# Replacements in a minibinder designed against a bacterial MPN domain-containing protein

Target, a bacterial MPN domain-containing protein: MKMDAFNYDSQDEVIAAAIRFVEERATYTTETLQSPRASKDILRLRIGDKEREIFCVLYLNNQHQLLKVDELFMGTIDGAAVYPREIAKAALAHNAAAVILGHNHPSGITEPSSADRRITERIVSALGLLDIRVLDHVIVSTNSTFSFAEEGLL

Starting minibinder, 66 residues: SNEALKRMARLVREAVKGMPEERAEELVDIFFDIIEILSKKKFTPEDREELEELLRQFEEIVKENQ

This is the structural model for those sequences.
Amino acid sequence: MKMDAFNYDSQDEVIAAAIRFVEERATYTTETLQSPRASKDILRLRIGDKEREIFCVLYLNNQHQLLKVDELFMGTIDGAAVYPREIAKAALAHNAAAVILGHNHPSGITEPSSADRRITERIVSALGLLDIRVLDHVIVSTNSTFSFAEEGLL
Amino acid sequence: SNEALKRMARLVREAVKGMPEERAEELVDIFFDIIEILSKKKFTPEDREELEELLRQFEEIVKENQ
């Protein structure tokens, strides 16, 4: 039996470990989630290579430390919608002061669609009623990212 | 903007801190249902009845947390 420097026997295990590492750093320091780089890294690792669209919400406290990540399913054969009031419920349950939105485009093209823009506006409006800020919406693929905030869309 | 709506939102934020998650989710649903009715262009008698019941439920839940 090998020494069991049990690194990572599959690509999925390596990805899961990388996600845990990045999320642990964000939880123990405040520096990462005010940076576009940190949110892009978390989202690319979690959902960047998924074969279906997944919508994520990162819930943050007043110090912008990561409290929770929710992975929601956006596209199914029957179509699933992201509901702004459900995000509001979760944000209040986690005592979040802010959120970062993210989703992937399996196509690899990270430009936002009109639907992406509309759901972003609805979430900003709903959370804004409760004084919860949407800091960014990041679209990811395997090799590319798009940030609404960097492009002046937020 | 609407001062009554701002006061309702503040009450929601404060009340949910001290209540069970299921009750908090109910309060949030009621809050957004109220907003949806108030946003309608056409306000029917049925909408008025629904709004009055939602406001009663809103006040009841908020009062429980005081």

The target site comprises R85, E86, A88, K89, L92, A93, A126, L129 and L130 in helices, and D131 in a loop. It combines a hydrophobic patch with several charged side chains, and the binder faces it with helices 1 and 2. All structures, and all gains or losses in affinity, are computational estimates rather than measurements.

Each design carries two binder replacements and is compared with the parent sequence, the best one obtained up to that point. Residues numbered up to 66 belong to the binder, and all higher numbers cited belong to the target.

## Design 1: L5M+D29E

L5, in helix 1, has no consistent target contact. D29, in helix 2, forms salt bridges with target R85 and K89 and lies near the similarly charged E86. Predicted affinity decreases sharply, and no reliable binding mode emerges. Glutamate keeps the charge but adds a methylene group, which may fit poorly among these charged neighbours, although L5M could also contribute.

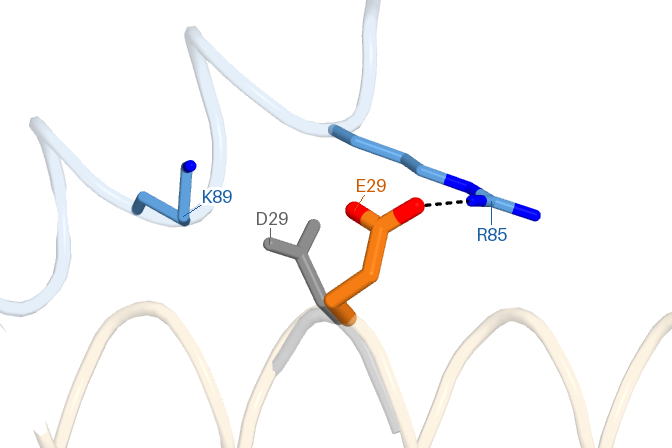
Binder replacement D29E with target R85 and K89; in the close-ups, the old side chain is gray, the new one orange and target residues blue. Each close-up shows one of several predicted models, with close polar atoms joined by dashes; some don't hold up in repeat predictions, and the text doesn't count them.

## Design 2: E21Q+I35V

Both positions lie in helix 2, where E21 grazes target A93 and I35 grazes L129. Predicted affinity is much higher. Q21 lightly contacts K89 as well as A93, and V35 rests firmly against L129. The smaller valine may let the helix settle closer to the hydrophobic patch, but its effect cannot be separated from the removal of charge at position 21. E21Q+I35V becomes the parent sequence.

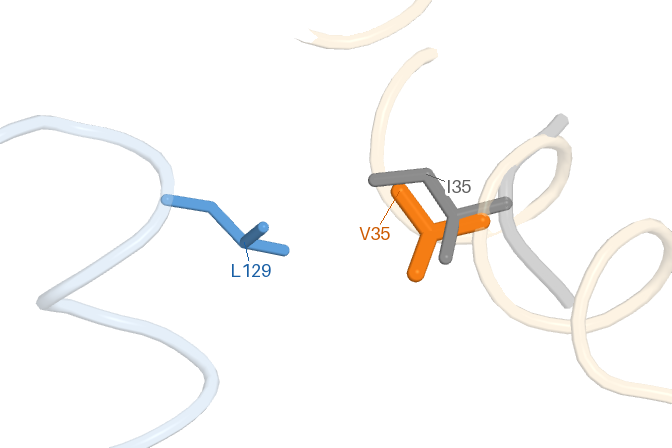
Binder replacement I35V beside target L129.

## Design 3: V12H+R13M

In helix 1, V12 lies against target L130, while R13 contacts L130 and forms a salt bridge with D131. The pair is predicted to be strongly deleterious, and the binder cannot be placed with confidence. Histidine brings a polar ring to a leucine surface and methionine cannot pair with D131, so either may be responsible.

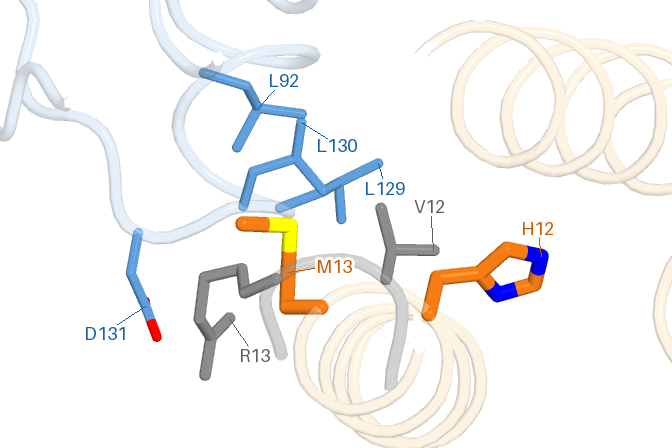
Binder replacements R13M and V12H with target L92, L129, L130 and D131.

## Design 4: R13K+D29Q

R13 pairs with target D131 and touches L130, and D29 bridges R85 and K89. Predicted affinity falls steeply, leaving the geometry of the complex uncertain. Neutral glutamine gives up the ionic attraction to both basic residues. Lysine remains positive, but may not reproduce the reach and broad guanidinium group of arginine.

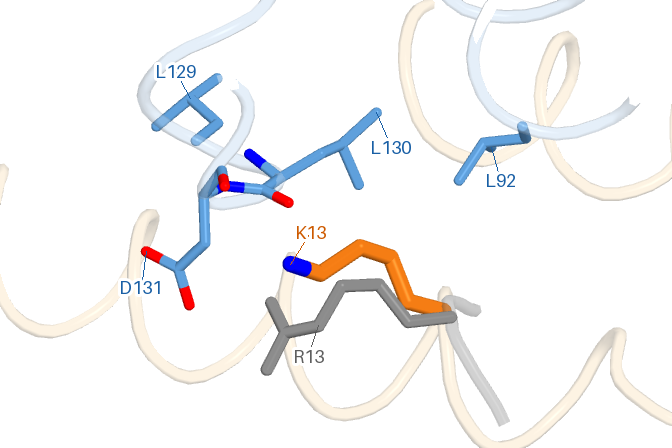
R13K, superimposed on the parent's pose, with target L92, L129, L130 and D131.

## Design 5: F32V+V35W

F32 sits in helix 2 among target R85, A88, A126 and L130, and V35 meets L129 one turn further along. The combination is expected to hurt considerably, and it yields no dependable model of the complex. Valine probably leaves much of the space around the phenyl ring empty, while tryptophan may crowd L129. Moving bulk along the helix does not appear to preserve the fit.

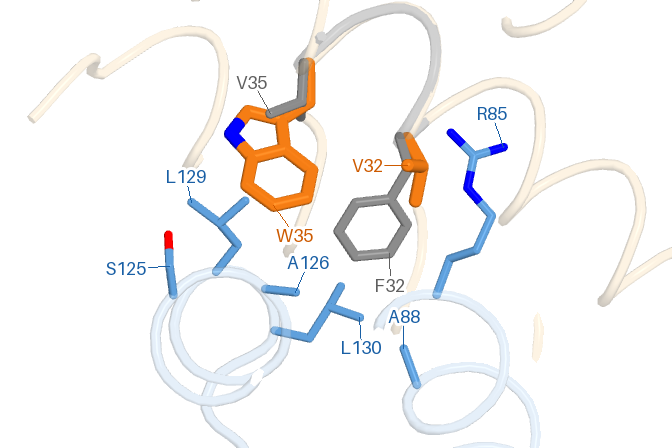
F32V and V35W, superimposed on the parent's pose, with target R85, A88, S125, A126, L129 and L130.

## Design 6: R13F+D33I

R13 forms a salt bridge with target D131, and D33, in helix 2, forms one with R85. Predicted affinity is far lower, with no well-defined binding mode. Both new side chains are nonpolar, so the loss of ion pairs on both helices is a plausible cause.

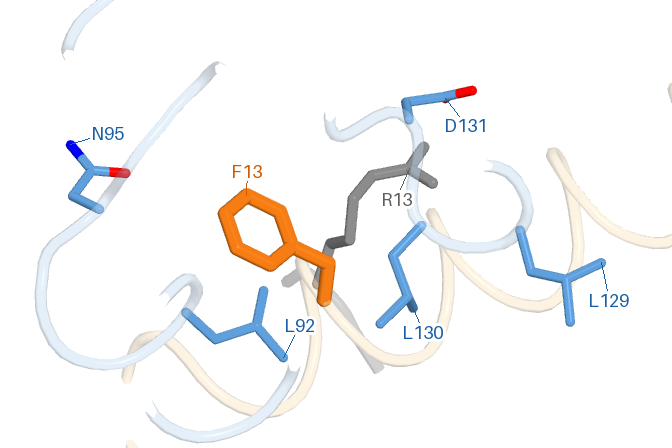
R13F, superimposed on the parent's pose, with target L92, N95, L129, L130 and D131.

## Design 7: R13G+V28Q

R13 contacts target L130 and D131, and V28, in helix 2, leans against K89. A large decrease in predicted affinity follows, and the binder's position is unresolved. Glycine removes the side chain altogether and can weaken a helix. Glutamine may also suit the aliphatic stem of K89 less well than valine does.

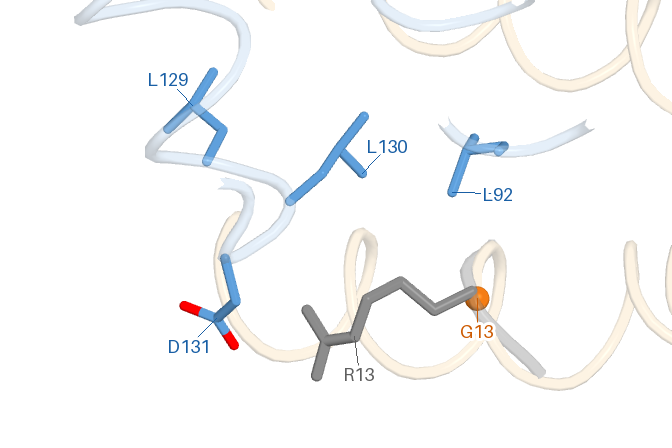
R13G, superimposed on the parent's pose, with target L92, L129, L130 and D131.

## Design 8: E25Y+F32E

E25, in helix 2, lies along target K89, while F32 contacts R85, A88, A126 and L130. These replacements are predicted to be highly deleterious, and no trustworthy complex is obtained. Although glutamate could in principle pair with R85, it would put a charge among largely nonpolar neighbours. Tyrosine also removes a negative charge beside K89.

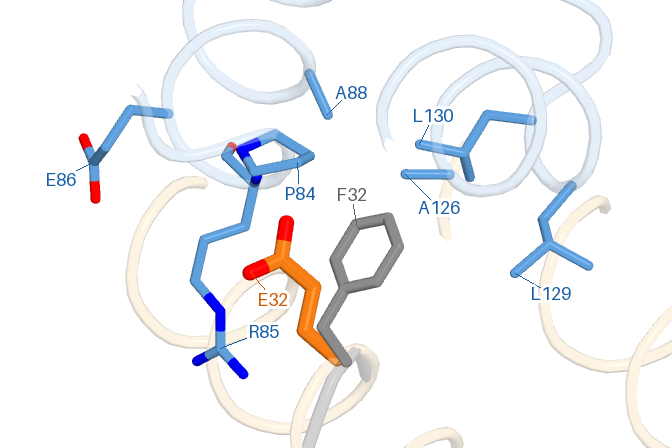
F32E, superimposed on the parent's pose, with target P84, R85, E86, A88, A126, L129 and L130.

## Design 9: E25Y+D33N

E25 touches target K89, and D33 pairs with R85. Predicted affinity again drops markedly, and the orientation of the binder is uncertain. Asparagine nearly matches aspartate in shape but lacks its charge. Since both replacements remove acidic groups facing basic residues, weaker electrostatic attraction is a likely explanation, though the bulk of tyrosine may matter too.

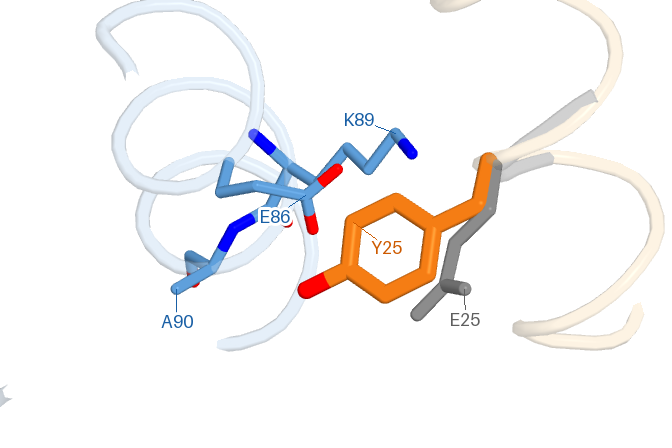
E25Y, superimposed on the parent's pose, with target E86, K89 and A90.

## Design 10: L5I+D33L

L5 has no persistent contact with the target, whereas D33 is an ionic partner of R85. The pair is expected to hurt greatly, and gives no convincing binding mode. Loss of the salt bridge is the more evident explanation, but β-branched isoleucine could also disturb helix 1.

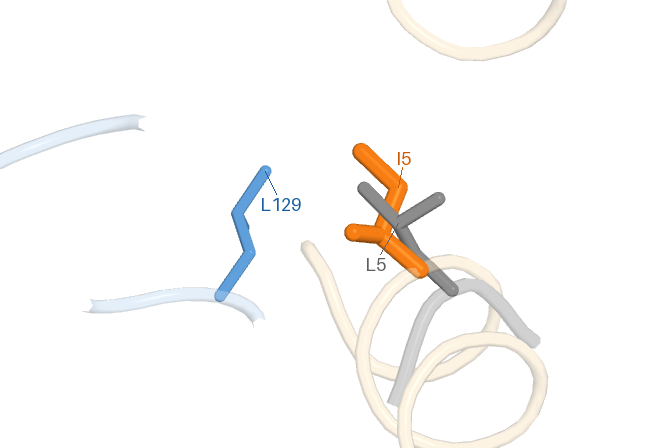
L5I, superimposed on the parent's pose, with target L129.

## Design 11: E25K+F32E

E25 rests against target K89, and the F32 ring lies among R85, A88, A126 and L130. Predicted affinity is much lower, and the complex cannot be modelled reliably. Lysine would place a positive charge next to K89. F32E is shared with design 8, which is consistent with a cost for charging this hydrophobic position, though it is never tested alone.

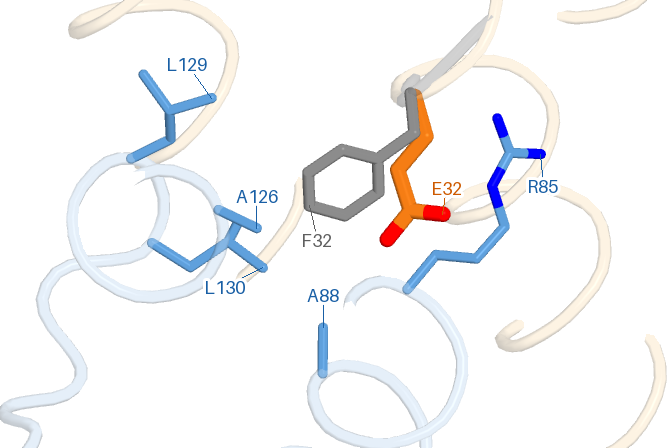
F32E, superimposed on the parent's pose, with target R85, A88, A126, L129 and L130.

## Design 12: E25D+D33E

E25 contacts target K89, and D33 forms its salt bridge with R85; both replacements conserve charge. Predicted affinity decreases. D25 still lies against K89 and F32 gains contact with L129, but E33 only brushes R85 and the salt bridge is lost. This suggests that side-chain length matters as well as charge at position 33, although E25D may share the cost.

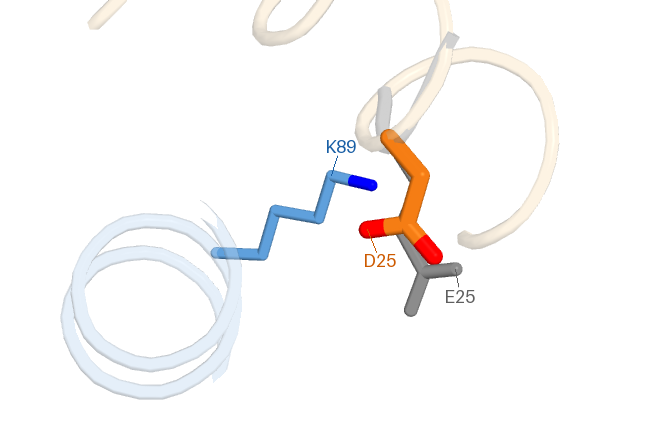
Binder replacement E25D beside target K89.

## Design 13: A4L+G18T

A4 and G18 both lie in helix 1, and neither maintains contact with the target. The pair is predicted to be beneficial. L4 and T18 also stay clear of the target, while V16 regains a contact with L92 that it has in the starting design. The effect is presumably indirect, perhaps because replacing a flexible glycine steadies the helix near V16. A4L+G18T is carried into the parent sequence.

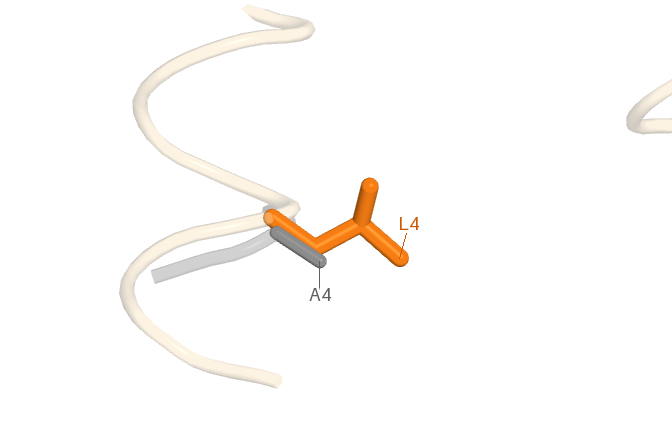
Binder replacement A4L, with no target residue close enough to be drawn.

## Design 14: D33L+E36R

D33 and E36, a turn apart in helix 2, both form salt bridges with target R85. Predicted affinity decreases substantially, and no clear binding mode remains. Leucine removes one acidic partner and arginine turns the other into a like charge, probably making this part of the helix repel R85.

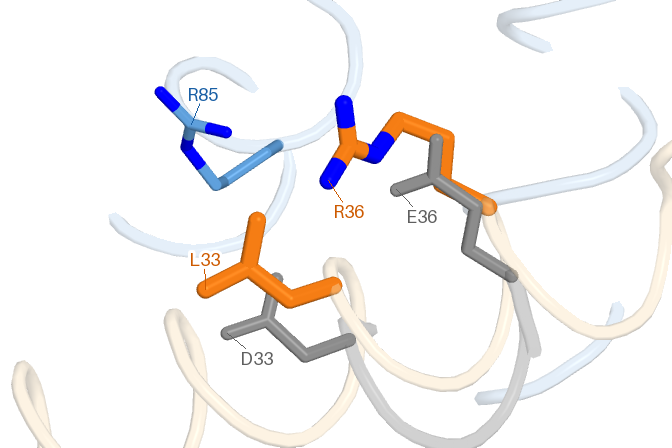
Binder replacements E36R and D33L with target R85.

## Design 15: F31Q+F32Y

F31, in helix 2, covers target L129 and L130, and its neighbour F32 contacts R85, A88, A126 and L130. The change is expected to hurt severely, and the binder has no secure placement. Glutamine removes an aromatic surface from the leucines, while the tyrosine hydroxyl may lack room or a hydrogen-bond partner. The pairing leaves open whether tyrosine alone would be tolerated.

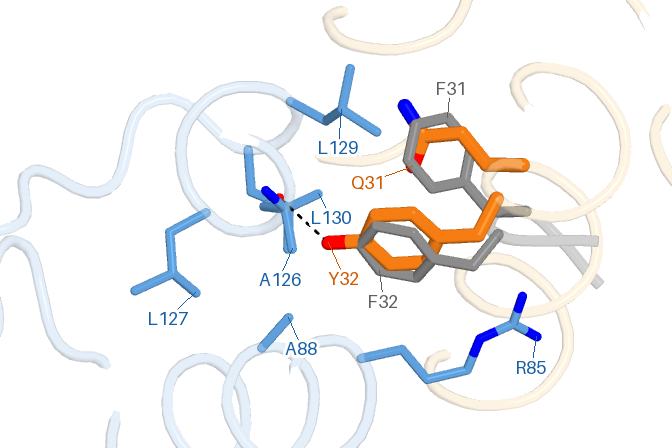
Binder replacements F32Y and F31Q with target R85, A88, A126, L127, L129 and L130.

## Design 16: A9G+T44S

A9, in helix 1, lightly touches target L129 and L130, and T44 lies in a loop without lasting target contact. Predicted affinity increases. G9 keeps the same light contacts and S44 remains off the interface, so the contacts do not explain the gain. A9G+T44S joins the parent sequence.

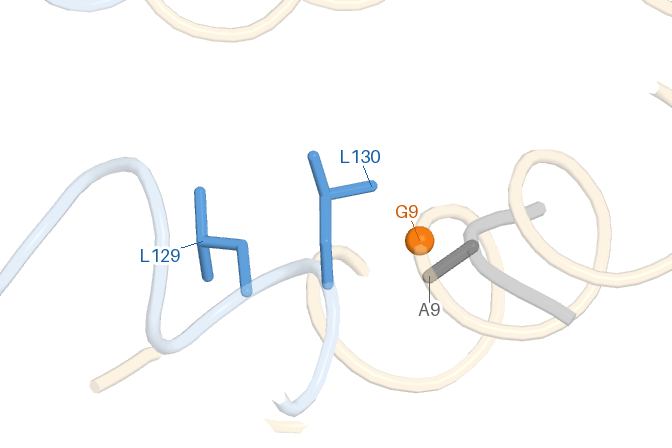
Binder replacement A9G with target L129 and L130.

## Design 17: V28Y+F32Q

V28 lies against target K89, one turn from where F32 meets R85, A88, A126 and L130. Predicted affinity is far lower, and the modelled arrangement is unreliable. Tyrosine may be too large beside K89, and glutamine, like the other replacements at position 32, probably fails to reproduce the nonpolar fit of a phenyl ring.

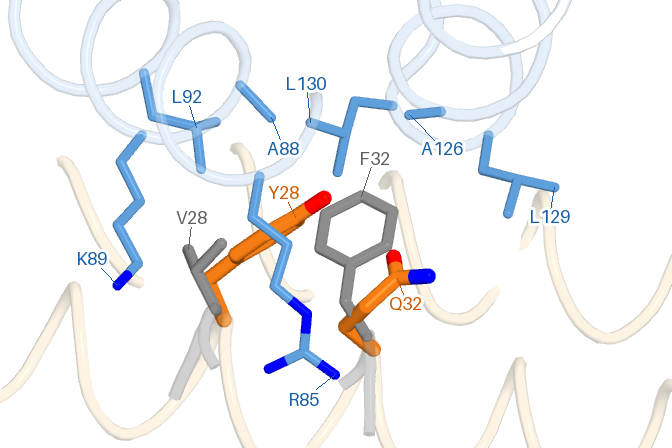
V28Y and F32Q, superimposed on the parent's pose, with target R85, A88, K89, L92, A126, L129 and L130.

## Design 18: L5R+D29E

In the current parent sequence, L5 grazes target L129, and D29 bridges R85 and K89 near E86. The pair is predicted to be strongly deleterious. Yet R5 still grazes L129, and E29 keeps both salt bridges and remains near E86, so the contacts offer no clear explanation. As in design 1, D29E accompanies a replacement of L5, and either position could account for the loss.

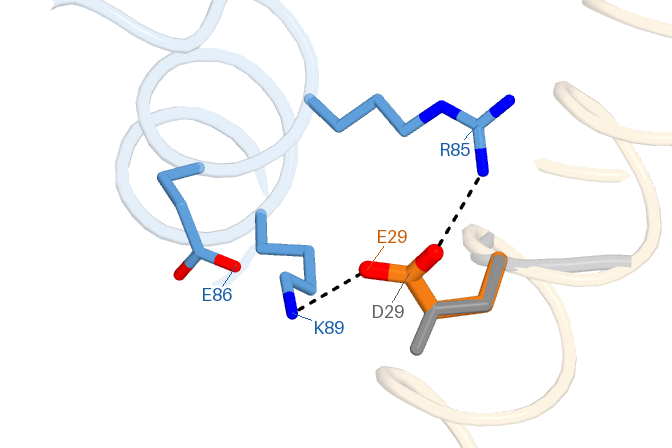
Binder replacement D29E with target R85, E86 and K89.

## Design 19: L5I+R13F

L5 makes slight contact with target L129, and R13 now lies against L92, without its earlier salt bridge to D131. Predicted affinity decreases greatly. I5 contacts L129 more fully and F13 retains the contact with L92, so lost contacts do not account for the result. Both replacements occur in earlier designs with large predicted losses, and either may impair the structure or positioning of helix 1.

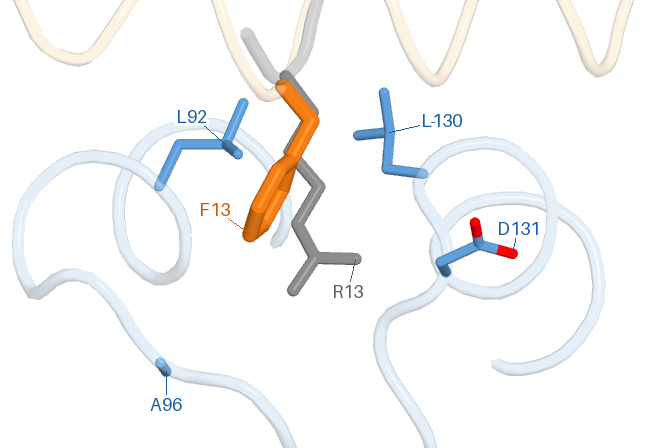
Binder replacement R13F with target L92, A96, L130 and D131.

## Final sequence and preferences of the site

Design 16 is the best overall and carries A4L+A9G+G18T+E21Q+I35V+T44S. Its predicted affinity is much higher than that of the starting design, and its interface is modelled with confidence.

Final minibinder: SNELLKRMGRLVREAVKTMPQERAEELVDIFFDIVEILSKKKFSPEDREELEELLRQFEEIVKENQ

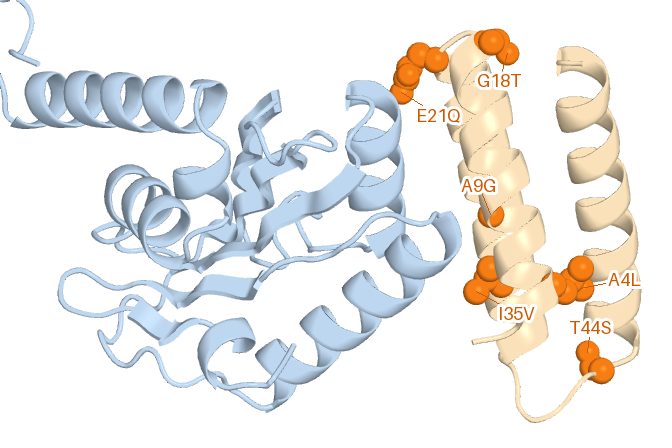
The final complex, with the target in pale blue, the binder in pale orange and side chains that differ from the start as orange spheres.

Because replacements come in pairs, individual preferences are inferences. The predictions favor a close nonpolar fit to the target's hydrophobic patch, with binder F32 among R85, A88, A126 and L130, F31 over L129 and L130, and a compact V35 against L129. Helix 1 extends this surface through V12 on L130 and V16 on L92. They also favor arginine at position 13, although its partner shifts from D131 to L92.

Opposite the target's basic residues, the predictions favor short acidic side chains, with D29 pairing with R85 and K89, and D33 with R85. E25 and the small, nonpolar V28 lie along K89.

The changes to avoid, according to these predictions, are polar groups on the hydrophobic patch, smaller side chains at position 32, much larger ones at 28 or 35, and neutralized, reversed or lengthened acidic residues facing R85 and K89. L5 also appears best retained. The predicted gains come from replacements at the edge of the interface or away from it, with the central aromatic residues and aspartates left intact.